Engineer: The target is a helix-turn-helix transcriptional regulator from Actinomycetes, possibly just one domain of it: MNESDQDRCPCRPLLDRLGDRWSVLLLVTLQEGPAHYGDLLRRIGDISRKILAQTLRSLERDGLVIRTVLADSVVKVRYELSPLGHSLAEPLSAIRSWIDDHQPTVEAHQRAYDARTDDPGVTELRRRRATPARPAVPPRGSFGSTAGSTRVPSMV

The starting binder is a 67-residue minibinder: NPLTKEEVKKKIEDLFSDYKGKKYTPEEKQIVANEMVDKIMQFIDENPDLSDSDTDDAFAALKSMYQ

A model of the two together, with the target as the first chain:
């Protein structure tokens, strides 16, 4: 029981957070502005209520997200990035921009790779379709939207 | 083991039993609402096998406490 705990990278818990696709999607979504719990559920789409709640609690515990409970005639739960959360969103925004700019290129490489591993008898059809598609790149705020969904949500 | 639907309903009712039928000032409403949301979030975290409908029921119970 020596130095193993001292040898652990102190960044490990936050790196694990960044490897969690739901945490990243929530942080990016909240960069666009505060959102209510129900709005987050709809905007992210694939997330279950359980995972959304667990992830938001984890982000709140990390100090990245601030929860505000609006208790008027109806109880609503609103989330927004803390100042620390905004400072993390800055490097995440750069990563998101890279994905938005280069996703069509990555997809083109994937298609070319797949064409090389397939039956040689289909090579001519694959050559015809090897021309990269260059869809209009949506604004950075469309990260994770259904219209732009091509499996990008697993960015890391 | 996953909780049955009836067990979940009972646990949700127990979460909010202390709040039923009470009147709150506007300031107290904010504090109580925060406590209720904390209880729901903790309940979800402690019960990883909850269905989406079970969590919907928990949040719906909050609405009934203010009406």
């Amino acid at each position: 029981m020596n130095e193993s705990d001292q040898d652990r990278c102190p960044c490990r818990p936050l790196l694990d957070r960044l490897g969690d696709r739901w945490s990243v999607l929530l942080l990016v979504t909240l960069q666009e502005g505060p959102a209510h719990y129900g709005d987050l559920l709809r905007r992210i789409g694939d997330i279950s209520r359980k995972i959304l709640a667990q992830t938001l609690r984890s982000l709140e515990r990390d100090g990245l997200v601030i929860r505000t409970v609006l208790a008027d005639s109806v109880v609503k739960v609103r989330y927004e990035l803390s100042p620390l959360g905004h400072s993390l969103a800055e490097p995440l925004s750069a990563i998101r921009s890279w994905i938005d700019d280069h996703q069509p290129t990555v997809e083109a490489h994937q298609r070319a790779y797949d064409a090389r591993t397939d039956d040689p008898g289909v090579t001519e059809l694959r050559r015809r379709r090897a021309t990269p598609a260059r869809p209009a790149v949506p604004p950075r705020g469309s990260f994770g939207s259904t219209a732009g969904s091509t499996r990008v949500p697993s960015m890391v | 083991n996953p909780l049955t639907k009836e067990e979940v309903k009972k646990k949700i009712e127990d979460l909010f039993s202390d709040y039923k039928g009470k009147k709150y000032t506007p300031e107290e409403k904010q504090i109580v609402a925060n406590e209720m949301v904390d209880k729901i979030m903790q309940f979800i975290d402690e019960n990883p096998d909850l269905s989406d409908s079970d969590t919907d029921d928990a949040f719906a119970a909050l609405k009934s406490m203010y009406q």

Where do they meet?

Analyst: The binder's second and third helices cover a helical patch of the target, including Tyr37, Arg49, Lys50 and Arg57, and a strand region including Arg67, Val69, Val75 and Val77. All structures and effects here come from prediction and may not reflect real binding.

Engineer: Each trial edits the baseline, the best binder so far. Gln42, in helix 2, grazes target Arg57. How does binding shift with Gln42 to Glu?

Analyst: Predicted binding hardly shifts. Glu42 also only grazes Arg57, so the added charge seems to find no firm partner.

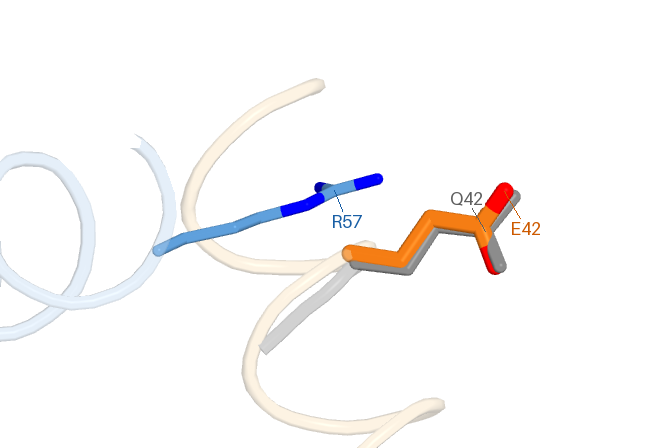
Gln42 to Glu near target Arg57, with the old side chain gray, the new one orange and target residues blue. Each close-up shows one of several predicted models, with close polar atoms joined by dashes; some don't hold up in repeat predictions, and the text doesn't count them.

Engineer: Lys29, in helix 2, brushes target Ala71. Asp52, in helix 3, rests on target Ser48 and hydrogen-bonds to Arg49's backbone. Is Lys29 to Trp with Asp52 to Trp enhancing, neutral or detrimental?

Analyst: Detrimental, by prediction, with no reliable placement of the binder. Tryptophan may be too bulky to replace aspartate there, but either edit could be responsible.

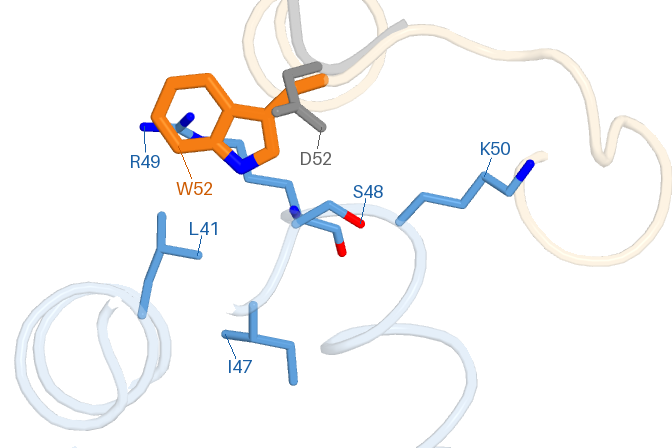
Asp52 to Trp, laid onto the earlier pose, near target Ser48, Arg49 and Lys50.

Engineer: Asp45, in helix 2, lies against target Arg57 and forms a salt bridge with it. Lys63, in helix 3, touches target Val74. Tighter or looser after Asp45 to His and Lys63 to Gln?

Analyst: Predicted tighter, and both enter the baseline. His45 stays against Arg57 without the salt bridge, while Gln63 contacts target Val75 and hydrogen-bonds to its backbone. Binder Gln42 also gains a hydrogen bond to Arg57. These bonds may outweigh the lost charge pair, though neither edit can be credited alone.

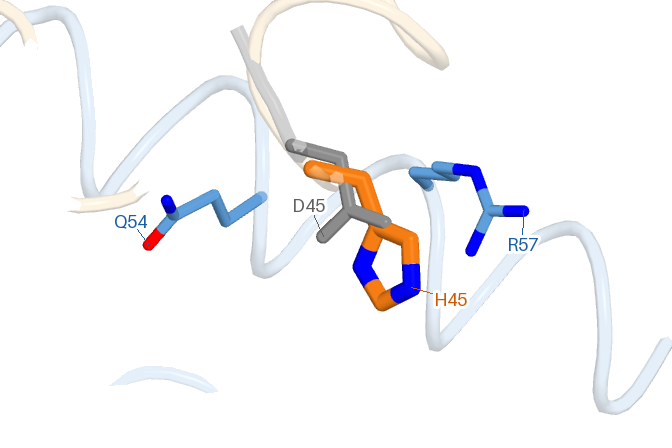
Asp45 to His beside target Gln54 and Arg57.

Engineer: Asn34, in helix 2, touches target Val69, and its backbone hydrogen-bonds to target Arg67. Your call on Asn34 to Gln: keep, cut or indifferent?

Analyst: Indifferent; predicted binding is flat, so Asn34 stays. The longer glutamine only skims both residues, suggesting those contacts are not decisive.

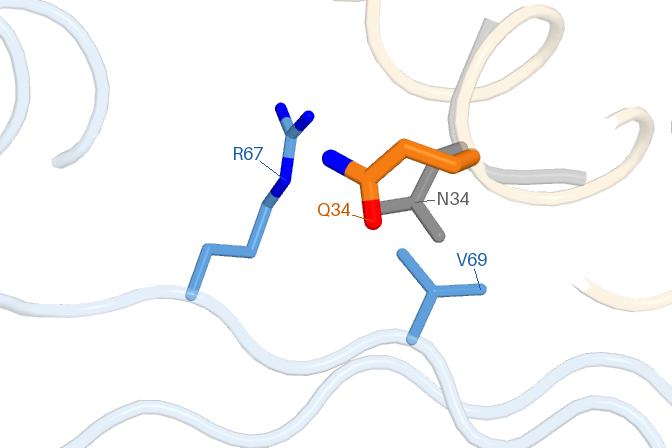
Asn34 to Gln near target Arg67 and Val69.

Engineer: The backbone of binder Leu50, in a loop, hydrogen-bonds to target Lys50. Tyr66, in helix 3, lies on target Ala71 and Val75 and hydrogen-bonds to the backbones of Ala71 and Asp72. Does Leu50 to Met with Tyr66 to His make the binder stick better?

Analyst: No, modelled binding stays roughly where it was. Met50 keeps the backbone bond, and His66 keeps the packing and the Asp72 bond. Preserving most of the contacts probably explains the tie.

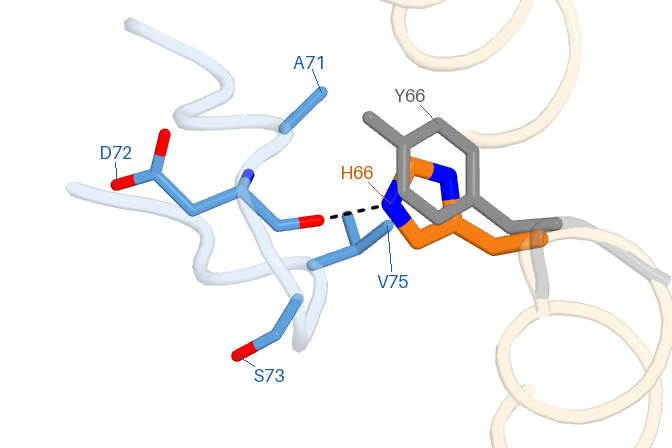
Tyr66 to His near target Ala71, Asp72 and Val75.

Engineer: Lys29 still brushes target Ala71, and His45 rests on target Arg57. Which way does binding move with Lys29 to Asp and His45 to Phe?

Analyst: It is predicted to move downward, and the pose becomes uncertain. Arg57 may prefer a polar neighbor, but Lys29 changes too, so the cause is unresolved.

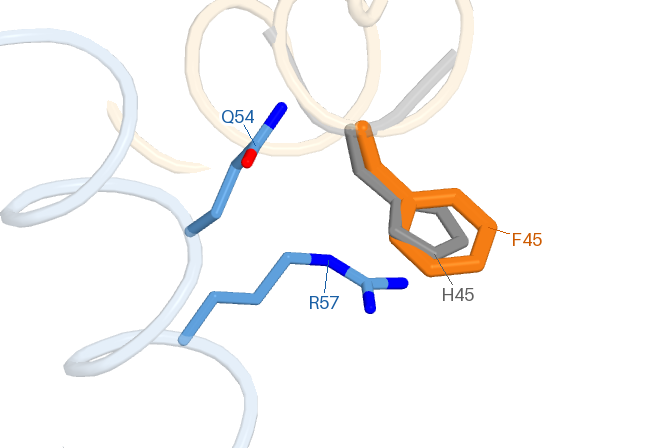
His45 to Phe, laid onto the earlier pose, near target Gln54 and Arg57.

Engineer: Gln67, the binder's last residue, lightly touches target Ser73 and Val74. How would you classify Gln67 to Glu?

Analyst: Detrimental in the model. Glu67 makes no lasting contact, and binder Ile44 loses touch with target Gln54. These small changes don't clearly explain the drop.

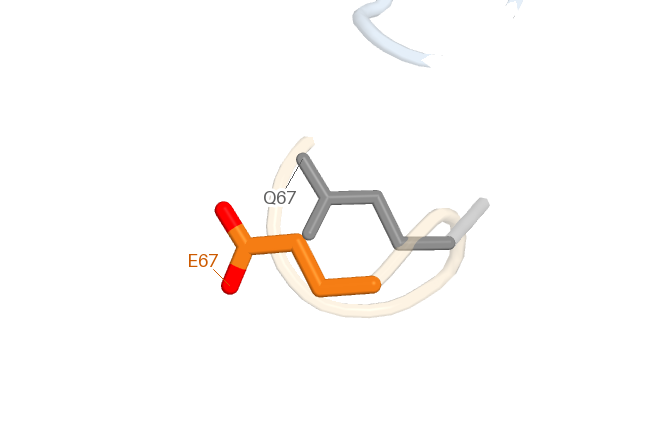
Gln67 to Glu, with the old binder laid onto the new pose and no target residue close enough to draw.

Engineer: Ala33, in helix 2, sits against target Val75. Tighter or looser after Ala33 to Val?

Analyst: Much looser, as predicted, with no dependable pose. The space probably fits a methyl group but not a branched side chain, and valine also suits a helix less well.

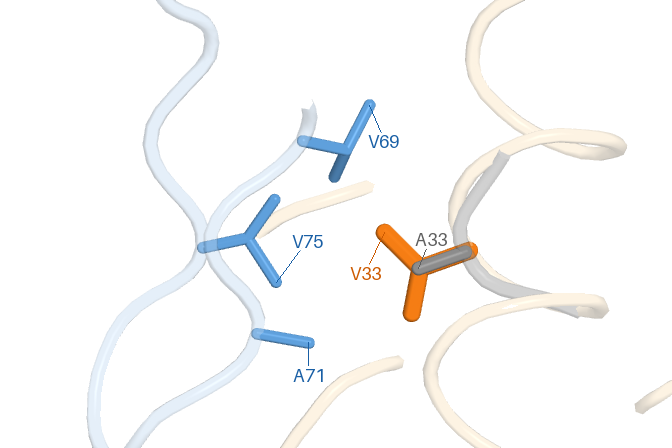
Ala33 to Val near target Val69, Ala71 and Val75.

Engineer: Asn47, in the loop between helices 2 and 3, has no consistent target contact. Keep or cut Asn47 to Glu?

Analyst: Indifferent; computed binding is level, and the baseline stands. Glu47 only just reaches target Lys50, probably too loosely for the opposite charges to help.

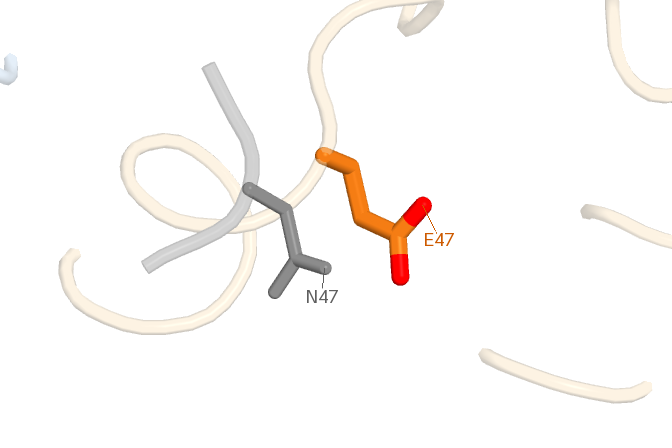
Asn47 to Glu, with no target residue close enough to draw.

Engineer: Leu62, in helix 3, packs against target Val75. Does Leu62 to Glu improve the hold?

Analyst: No, predicted binding is far worse, and the binder has no convincing placement. A charge against this hydrophobic side chain would likely give up water without gaining a partner.

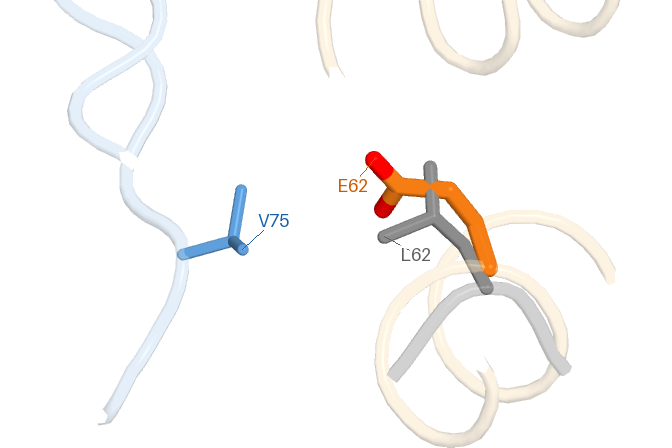
Leu62 to Glu beside target Val75.

Engineer: Phe59, in helix 3, leans on target Tyr37. Does binding shift with Phe59 to Ile?

Analyst: Not appreciably, in the prediction. Ile59 scarcely reaches Tyr37, so that aromatic contact appears dispensable.

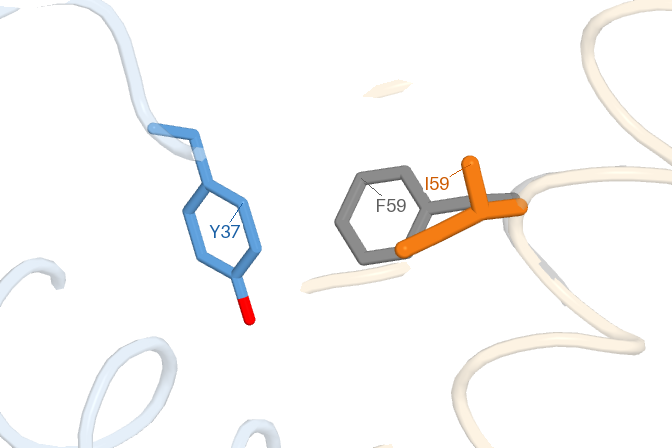
Phe59 to Ile near target Tyr37.

Engineer: Back to Leu62, against target Val75. Is Leu62 to Phe enhancing, neutral or detrimental?

Analyst: Predicted to be detrimental, though less so than glutamate. Phe62 still contacts Val75, while binder Asp52 loses its bond to target Arg49's backbone. Both substitutions suggest that shape matters here as well as hydrophobicity.

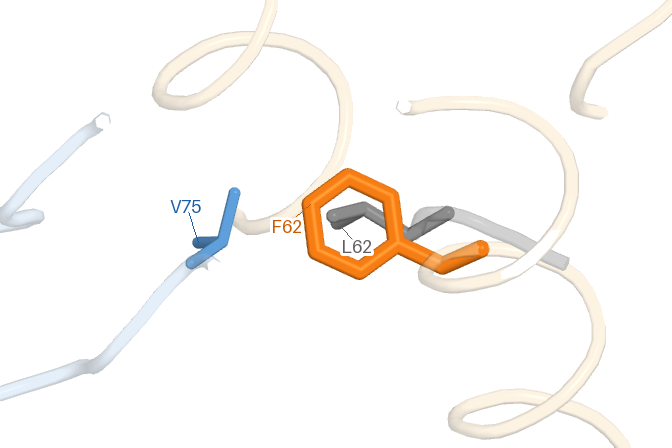
Leu62 to Phe beside target Val75.

Engineer: Asp52 now touches target Ser48 and Arg49 and hydrogen-bonds to the backbones of Arg49 and Lys50. Tighter or looser after Asp52 to Lys?

Analyst: Looser is the expectation, and the pose is unreliable. Aspartate can accept hydrogen bonds from backbone amides at the start of a target helix. Lysine's side chain cannot, and its positive charge probably suits these basic neighbors poorly.

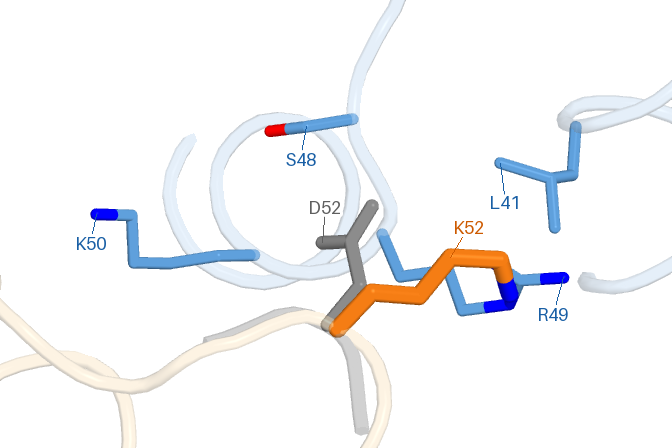
Asp52 to Lys, laid onto the earlier pose, near target Ser48, Arg49 and Lys50.

Engineer: Tyr66 still lies on target Ala71 and Val75, bonded to the backbones of Ala71 and Asp72. Your call on Tyr66 to Phe?

Analyst: Keep; predicted binding improves, and Phe66 joins the baseline. Without the hydroxyl, those hydrogen bonds go and the ring contacts only Val75, while binder Gln30 settles against target Leu70 and Ala71. A nonpolar ring may suit this spot better than tyrosine or histidine, whose bonds might barely repay the water they displace.

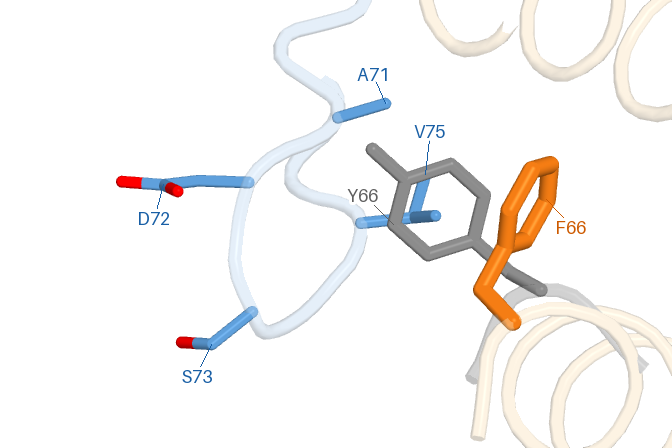
Tyr66 to Phe near target Ala71, Asp72 and Val75.

Engineer: Thr55, in helix 3, touches target Arg49. Does Thr55 to Ile make the binder stick better?

Analyst: Yes, modelled binding improves, and the edit is carried forward. Ile55 contacts both Arg49 and Lys50, and binder Ile44 also gains contact with Lys50, although some packing elsewhere is lost. Arginine and lysine have long hydrocarbon stems, which isoleucine probably covers better than threonine.

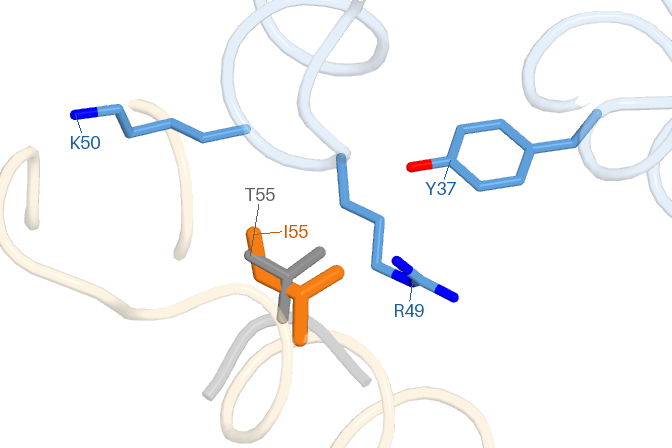
Thr55 to Ile near target Tyr37, Arg49 and Lys50.

Engineer: In helix 2, Val37 nestles against target Arg67, Val69 and Val77, and Asp38 forms a salt bridge with Arg67. How does binding shift with Val37 to Phe and Asp38 to Ser?

Analyst: Predicted binding stays about level, so neither is adopted. Phe37 keeps Arg67 and Val77 but loses Val69, and Ser38 hydrogen-bonds to Arg67 in place of the salt bridge. The patch seems tolerant, though one edit could be offsetting the other.

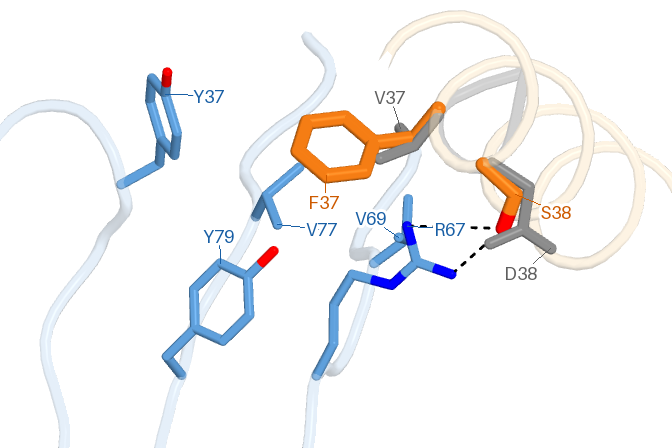
Val37 to Phe and Asp38 to Ser near target Arg67, Val69 and Val77.

Engineer: Asp52 now rests on target Arg49, with a hydrogen bond to its backbone and a salt bridge to its side chain. How would you classify Asp52 to Val?

Analyst: Strongly detrimental in the prediction, with no trustworthy pose. Valine's side chain can make neither bond. Like lysine and tryptophan, it lacks the carboxylate this spot appears to need.

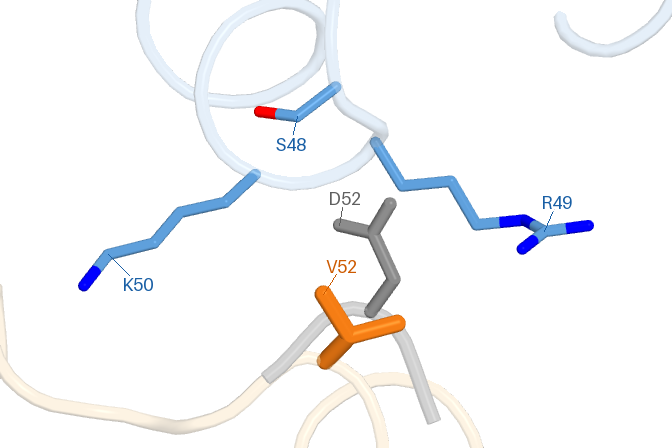
Asp52 to Val near target Ser48, Arg49 and Lys50.

Engineer: Which design comes out best overall?

Analyst: The one carrying Asp45 to His, Thr55 to Ile, Lys63 to Gln and Tyr66 to Phe. It is predicted to bind far better than the start, with a confidently modelled interface: NPLTKEEVKKKIEDLFSDYKGKKYTPEEKQIVANEMVDKIMQFIHENPDLSDSDIDDAFAALQSMFQ

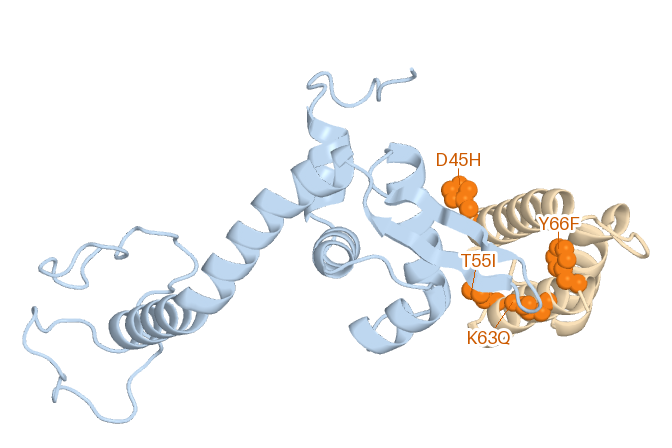
The whole final complex, with the target pale blue, the binder pale orange and side chains that differ from the start as orange spheres.

Engineer: So what does this target want from a binder?

Analyst: Around target Arg49 and Lys50, the predictions favor a short, acidic Asp52 and a hydrophobic Ile55 along the side-chain stems. Binder Asp56 adds a salt bridge, though it is untested.

Around target Val75, they favor closely fitted nonpolar residues: a small Ala33, an aliphatic Leu62 and an aromatic Phe66. Gln63 bonding to Val75's backbone and His45 against target Arg57 are favored as a pair. Binder Val37 and Asp38 cover target Arg67 but appear more flexible in their requirements, as do Asn34 and Phe59.

The predictions argue against removing the carboxylate at binder position 52, branching at 33, a charge or ring at 62, and glutamate at 67. Adding acids at 42 or 47, within only glancing reach of the target's basic residues, brings no predicted gain.